Side-chain changes in a minibinder against SpoVG

A phenylalanine on a β-strand, offering both its ring and its backbone to a partner, marks this site on the bacterial putative septation protein SpoVG. The binder is a helical protein of 94 residues. All structures and binding changes here are computed predictions, not measurements.

Target sequence: MQITDIKIRRIYQDNRLRALVSLTLDGELAVHDIKVIEGPERLFVAMPSRRDDNGTFRDIVHPITSDMRQRVESQILAAYHAYIDALKSTRDIQPKEEAPAENAPAQEE

Starting binder: GEEGEGEEELTEDEEEIAQNLLNENPYEGNMRDAAEMLRELYEKNPKRALKFLRRLARMAKGVSAKVRKKFVEIHEKVFADKPEFLAALRKYFQ

Structure prediction before any mutation:
């Protein structure tokens, strides 16, 4: 089973929750609401989970082999770092004011 | 004293820690990472972290014995140099 796409859906500032991530498996199955969390010494990845009626938490989707766990974590963290690095490059490049400097940006339209 | 502790909301960090420590999932690596987060909280505010540990122990009554045992084992390692935490851990997770 191959991870065929990783998408950083949202990033956060000033929060240990750093990102919400989706991944696609074999081009056929999407997993949403994966979290990137900043621990004291490293980032780690939490799979989507829910709280059961008896007060326990359970991952609703999770790797069941150690190889898949390592690949999910390392590939998501690599994608997160690449996304953050790309975002810093665009943000550190403030637009010259061309007129006013804030513009480039608003191209999401 | 004991006041409306039930009213006190968990912080976002505390919620994330609880979700990863009290999980029946087979992804045990996250328990260690969450324990390291709890250690960081303990170093910043020991009293609040011990209060949270007590709450975790109450929540842990809903998880399997396997998860509770793993919780204790991980925290004994992560907090090996923190005797007050270890005493509370043993008291609350009896």

Each design is made from, and compared with, the best one so far, called the template.

Is G29P+G62R expected to increase affinity for the target?

Result: Yes, a large increase is expected. In helix 2, proline brushes target R42 where glycine has no steady contact. In helix 3, arginine turns a faint contact with target N54 into packing. Replacing flexible glycines may also steady the binder. The pair shares the credit and enters the template.

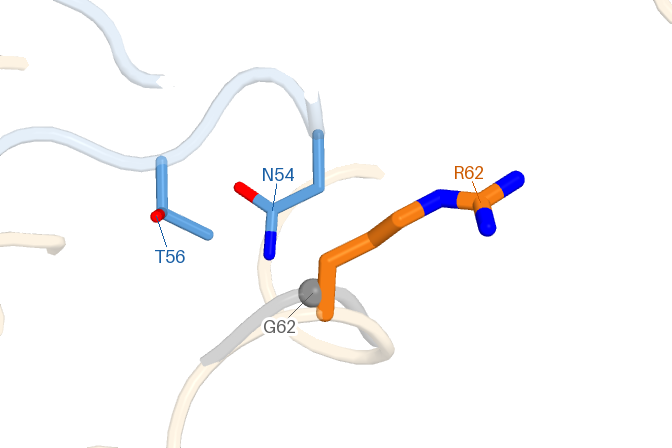
G62R with target N54 and T56; the old side chain is gray, the new one orange and target residues blue. These views use one predicted model apiece and draw its polar contacts as dashes; the description keeps to bonds found in a majority of the models.

Consider N25T+D33Q. Does it raise, lower, or preserve predicted binding?

Result: Lowers it sharply. In the template, loop residue N25 hydrogen-bonds to the backbone of target D59, and D33 in helix 2 forms a salt bridge with target R42. The design cannot be placed reliably, and either loss could be responsible.

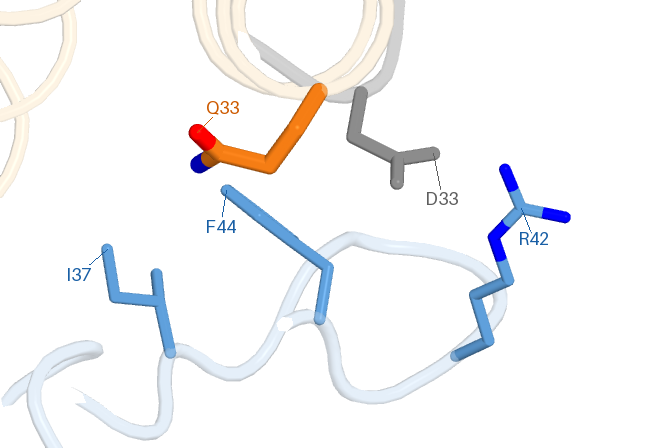
D33Q overlaid on the template, with target I37, R42 and F44.

Is E36D a neutral change as far as predicted binding goes?

Result: No, it is very detrimental. E36 in helix 2 rests against target P40. Aspartate keeps the charge but offers that ring less nonpolar surface, a possible cause, though the new binding arrangement is uncertain.

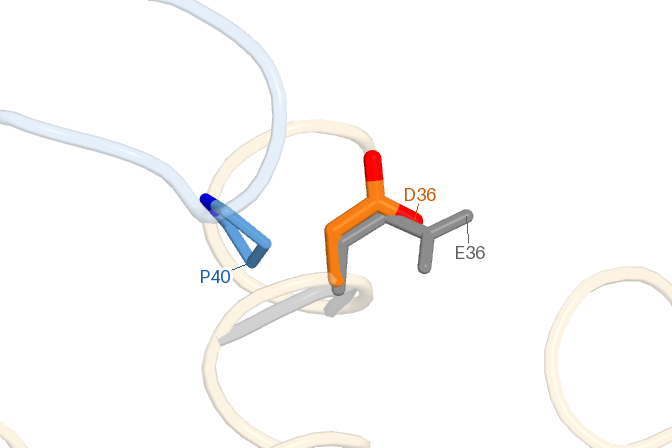
E36D overlaid on the template, with target P40.

Is E24L+E40S expected to increase affinity?

Result: No; a large decrease is expected. Loop residue E24 pairs backbones with target F57 and lies against target R58, while E40 in helix 2 forms a salt bridge with target R16. No dependable complex emerges, perhaps because both arginines lose an acidic neighbor.

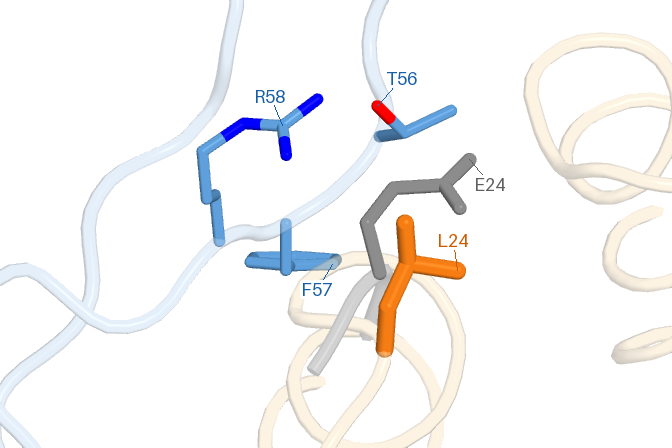
E24L overlaid on the template, with target T56, F57 and R58.

Consider E36Q+M59L. Does it raise, lower, or preserve predicted binding?

Result: Lowers it greatly. Glutamine still meets target P40, and position 59 in helix 3 only grazes the target before and after. Binder D13 loses a hydrogen bond to the backbone of target R16, but the contacts hardly explain so large a drop.

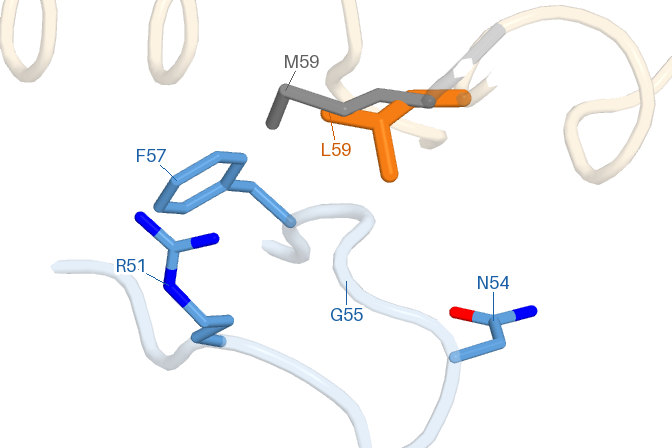
M59L with target R51, N54, G55 and F57.

Is Q19Y+N25M predicted to be neutral?

Result: No, it is strongly detrimental. Q19 in helix 1 hydrogen-bonds to target K35 and S49, as binder N25 does to target D59. Bulkier replacements may not reproduce these bonds, although the modelled complex is too uncertain to tell.

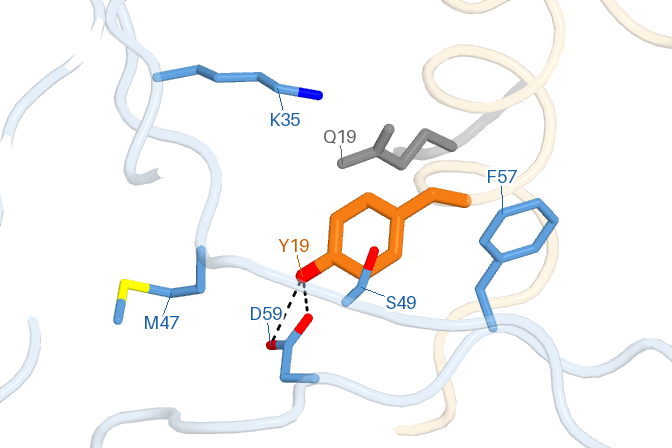
Q19Y with target K35, M47, S49, F57 and D59.

Is D33E+V63N expected to increase affinity?

Result: Yes, an increase is expected. Glutamate keeps the salt bridge with target R42 and adds a hydrogen bond to the backbone of target E41, while loop position 63 loosens its contact with target T56. The longer acid is a plausible but unisolated cause. Both changes enter the template.

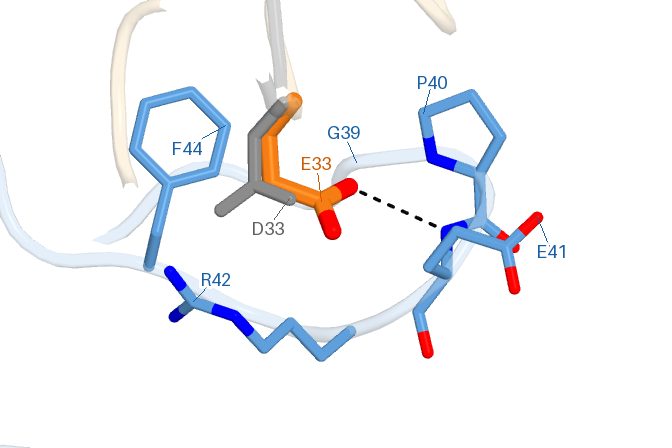
D33E with target G39, P40, E41, R42 and F44.

Consider Q19T+E33Y. Does it raise, lower, or preserve predicted binding?

Result: Lowers it sharply. Threonine stays against target F57 but loses the bond to target K35. Tyrosine reduces the salt bridge with target R42 to a hydrogen bond and gives up target E41. The remaining packing apparently cannot compensate.

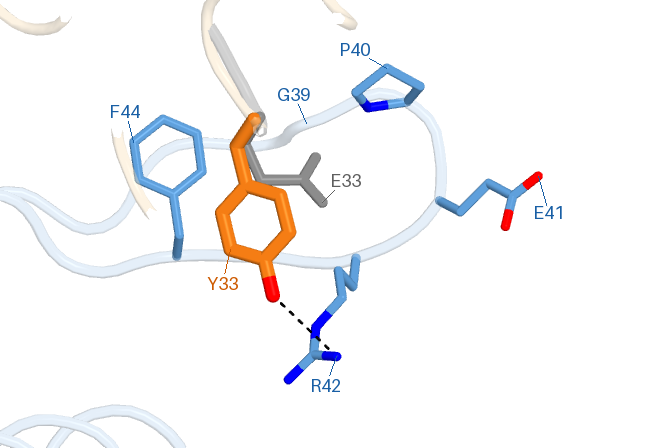
E33Y with target G39, P40, E41, R42 and F44.

Is N25R neutral for predicted binding?

Result: Yes, about neutral, and the template stays. Arginine lies against target D59 and H62 without asparagine's hydrogen bonds, near the like charge of target R58. New bonds from binder N23 and Y27 to target D59 and E73, respectively, may offset this.

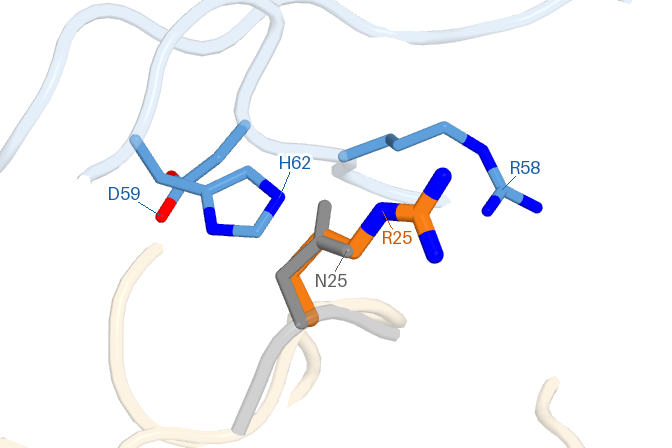
N25R with target R58, D59 and H62.

Is L10A+E24V expected to increase affinity?

Result: No; a large decrease is expected. Loop residue L10 only skims target R51, whereas binder E24 sits along target F57 and R58. That makes E24V the likelier cause, but the design yields no trustworthy placement to check.

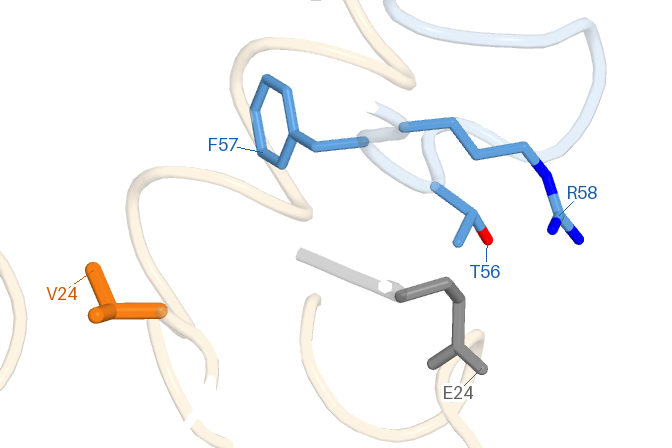
E24V overlaid on the template, with target T56, F57 and R58.

Consider Q19M+M59W. Does it raise, lower, or preserve predicted binding?

Result: Lowers it greatly. Both template residues touch target F57. Methionine lacks glutamine's amide for bonding to target K35, and tryptophan may crowd the phenylalanine, though the new contacts remain unresolved.

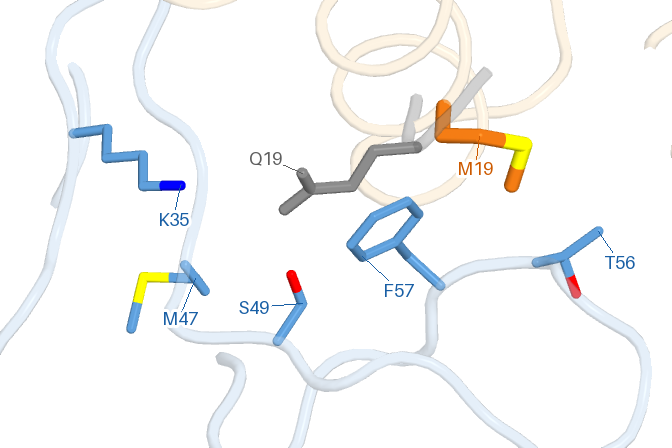
Q19M with target K35, M47, S49, T56 and F57.

Is N30S+E36L predicted to be neutral?

Result: No, it is very detrimental. In helix 2, serine keeps contact with target F44 but loses asparagine's hydrogen bond to the backbone of target V45, probably for lack of reach. Leucine lies against target P40 and E41.

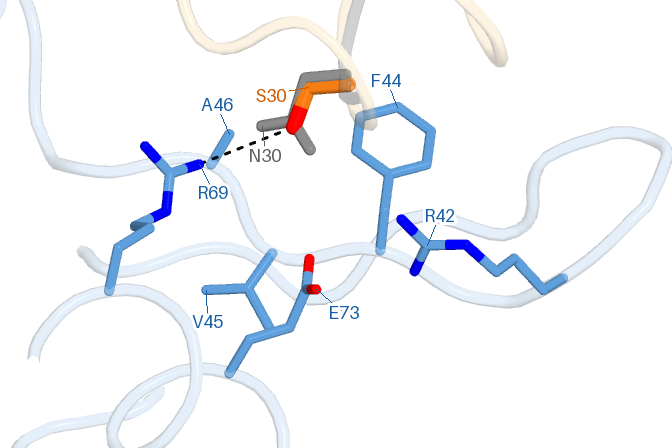
N30S with target R42, F44, V45, A46, R69 and E73.

Is N23L+N25S expected to increase affinity?

Result: No; a decrease is expected. Both loop asparagines hydrogen-bond to target D59. Leucine keeps only packing, and the small serine scarcely reaches target D59 or H62, which suggests a looser hold on this strand.

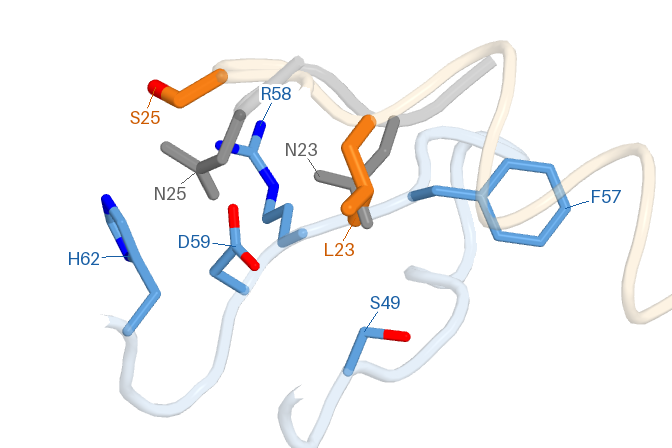
N23L+N25S with target S49, F57, R58, D59 and H62.

Consider N23Q+N30T. Does it raise, lower, or preserve predicted binding?

Result: Lowers it sharply. Glutamine bonds to target R69 instead of D59, and threonine loses the bond to target V45. Binder E24 also loses its backbone pairing with target F57, so the loop appears to shift.

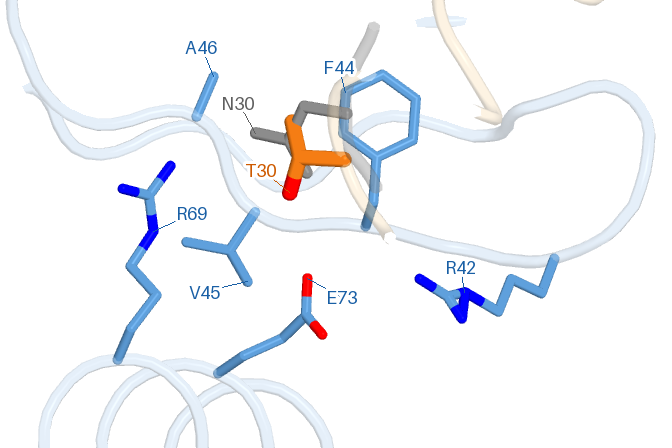
N30T with target R42, F44, V45, A46, R69 and E73.

Is E36L alone neutral for predicted binding?

Result: No, it is beneficial, and it enters the template. Leucine covers target P40 without placing a negative charge beside target E41, which gains a salt bridge with binder R32. Nonpolar packing and relieved repulsion probably both help. This also traces the drop with N30S+E36L to N30S.

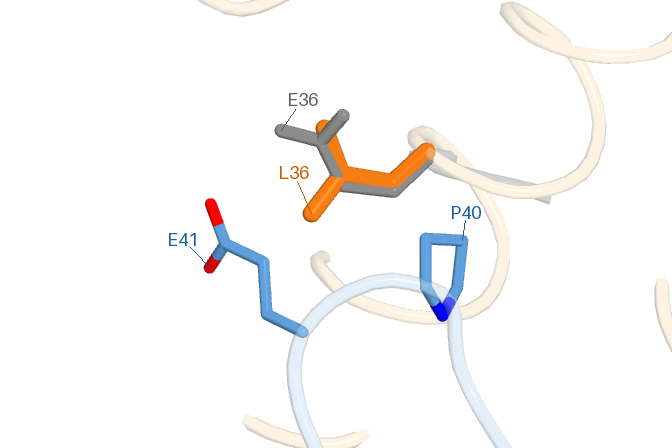
E36L with target P40 and E41.

Is N30F+E40Q expected to increase affinity?

Result: No; a large decrease is expected. Phenylalanine spreads over target F44, V45 and A46 but cannot make asparagine's bond to the backbone. Glutamine trades the salt bridge with target R16 for a hydrogen bond. Either loss may outweigh the added packing.

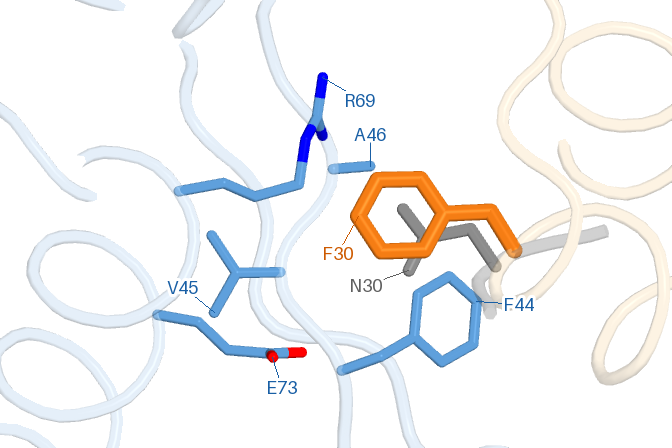
N30F with target F44, V45, A46, R69 and E73.

Consider E16D+P29Y. Does it raise, lower, or preserve predicted binding?

Result: Lowers it. Aspartate in helix 1 retains the salt bridge with target K35. Tyrosine reaches target E73, but the hydrogen bond from proline's backbone to target R42 disappears, which may contribute.

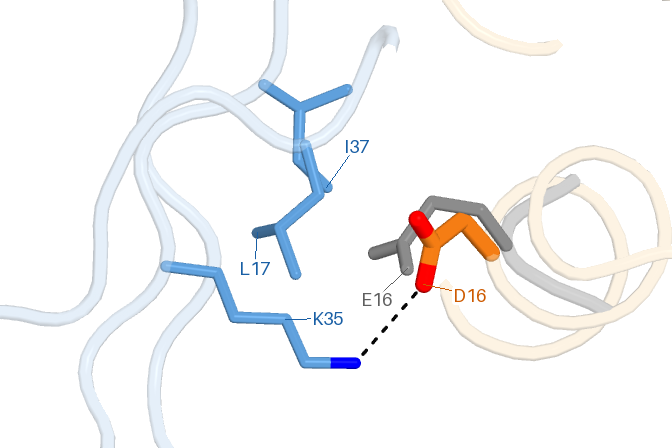
E16D with target L17, K35 and I37.

Is N23L+Y27E predicted to be neutral?

Result: No, it is detrimental. Loop position 27 already touches target R69 and now adds a salt bridge. However, binder positions 23 and 25 both lose hydrogen bonds to target D59, a cost the new bridge seemingly does not repay.

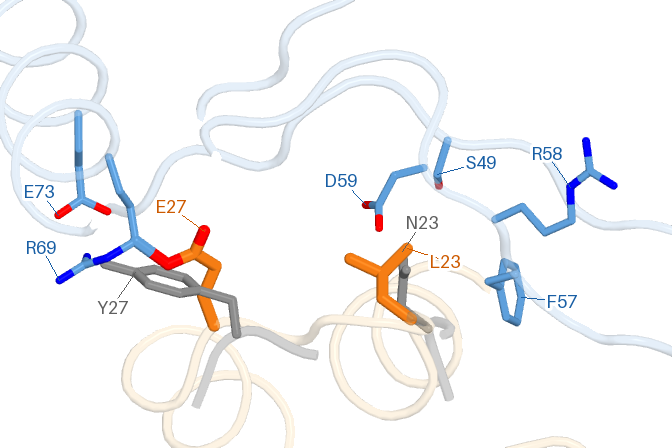
N23L+Y27E with target S49, F57, R58, D59, R69 and E73.

Is E16W+N30L expected to increase affinity?

Result: No; a large decrease is expected. Tryptophan exchanges the salt bridge with target K35 for contact with target I37 and F44. Leucine meets target F44 and A46 but lacks the bond to target V45. Hydrophobic contact again seems a poor substitute.

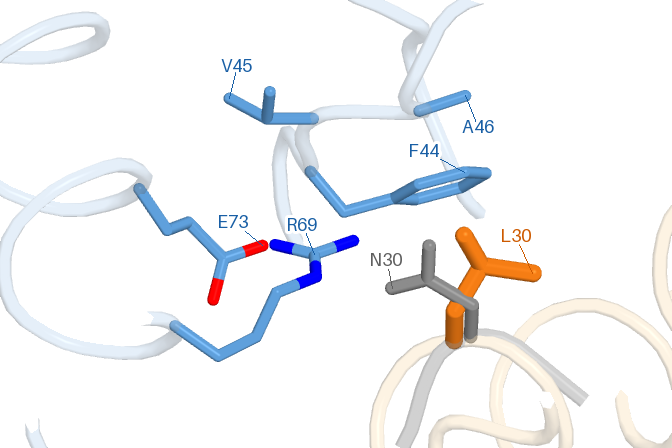
N30L with target F44, V45, A46, R69 and E73.

The best design overall carries G29P+D33E+E36L+G62R+V63N. Its interface is modelled with confidence, and it is predicted to bind far better than the start.

Final binder: GEEGEGEEELTEDEEEIAQNLLNENPYEPNMREAALMLRELYEKNPKRALKFLRRLARMAKRNSAKVRKKFVEIHEKVFADKPEFLAALRKYFQ

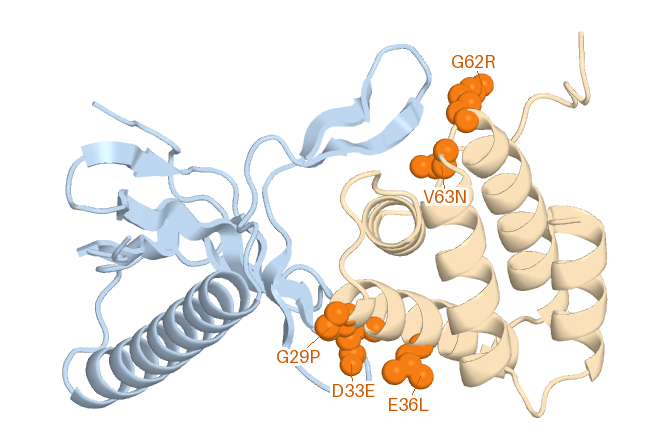
The final complex, with the target pale blue, the binder pale orange and side chains that differ from the start as orange spheres.

The predictions favor a binder that surrounds target F44 and F57 with well-placed polar groups. The clearest case is binder N30, whose amide reaches the backbone of target V45; every design replacing it fares much worse. Paired changes also support keeping binder Q19 for target K35, binder N23 for target D59, binder E24 along target F57 and R58, and binder E40 opposite target R16.

Facing the target loop from P40 to R42, the predictions favor leucine at binder position 36 and, on paired evidence, glutamate at 33 and proline at 29, which come with N63 and R62. Binder position 25 tolerates arginine. The changes to avoid are an acid at 36, especially aspartate, and trading the anchoring hydrogen bonds and salt bridges for hydrophobic bulk.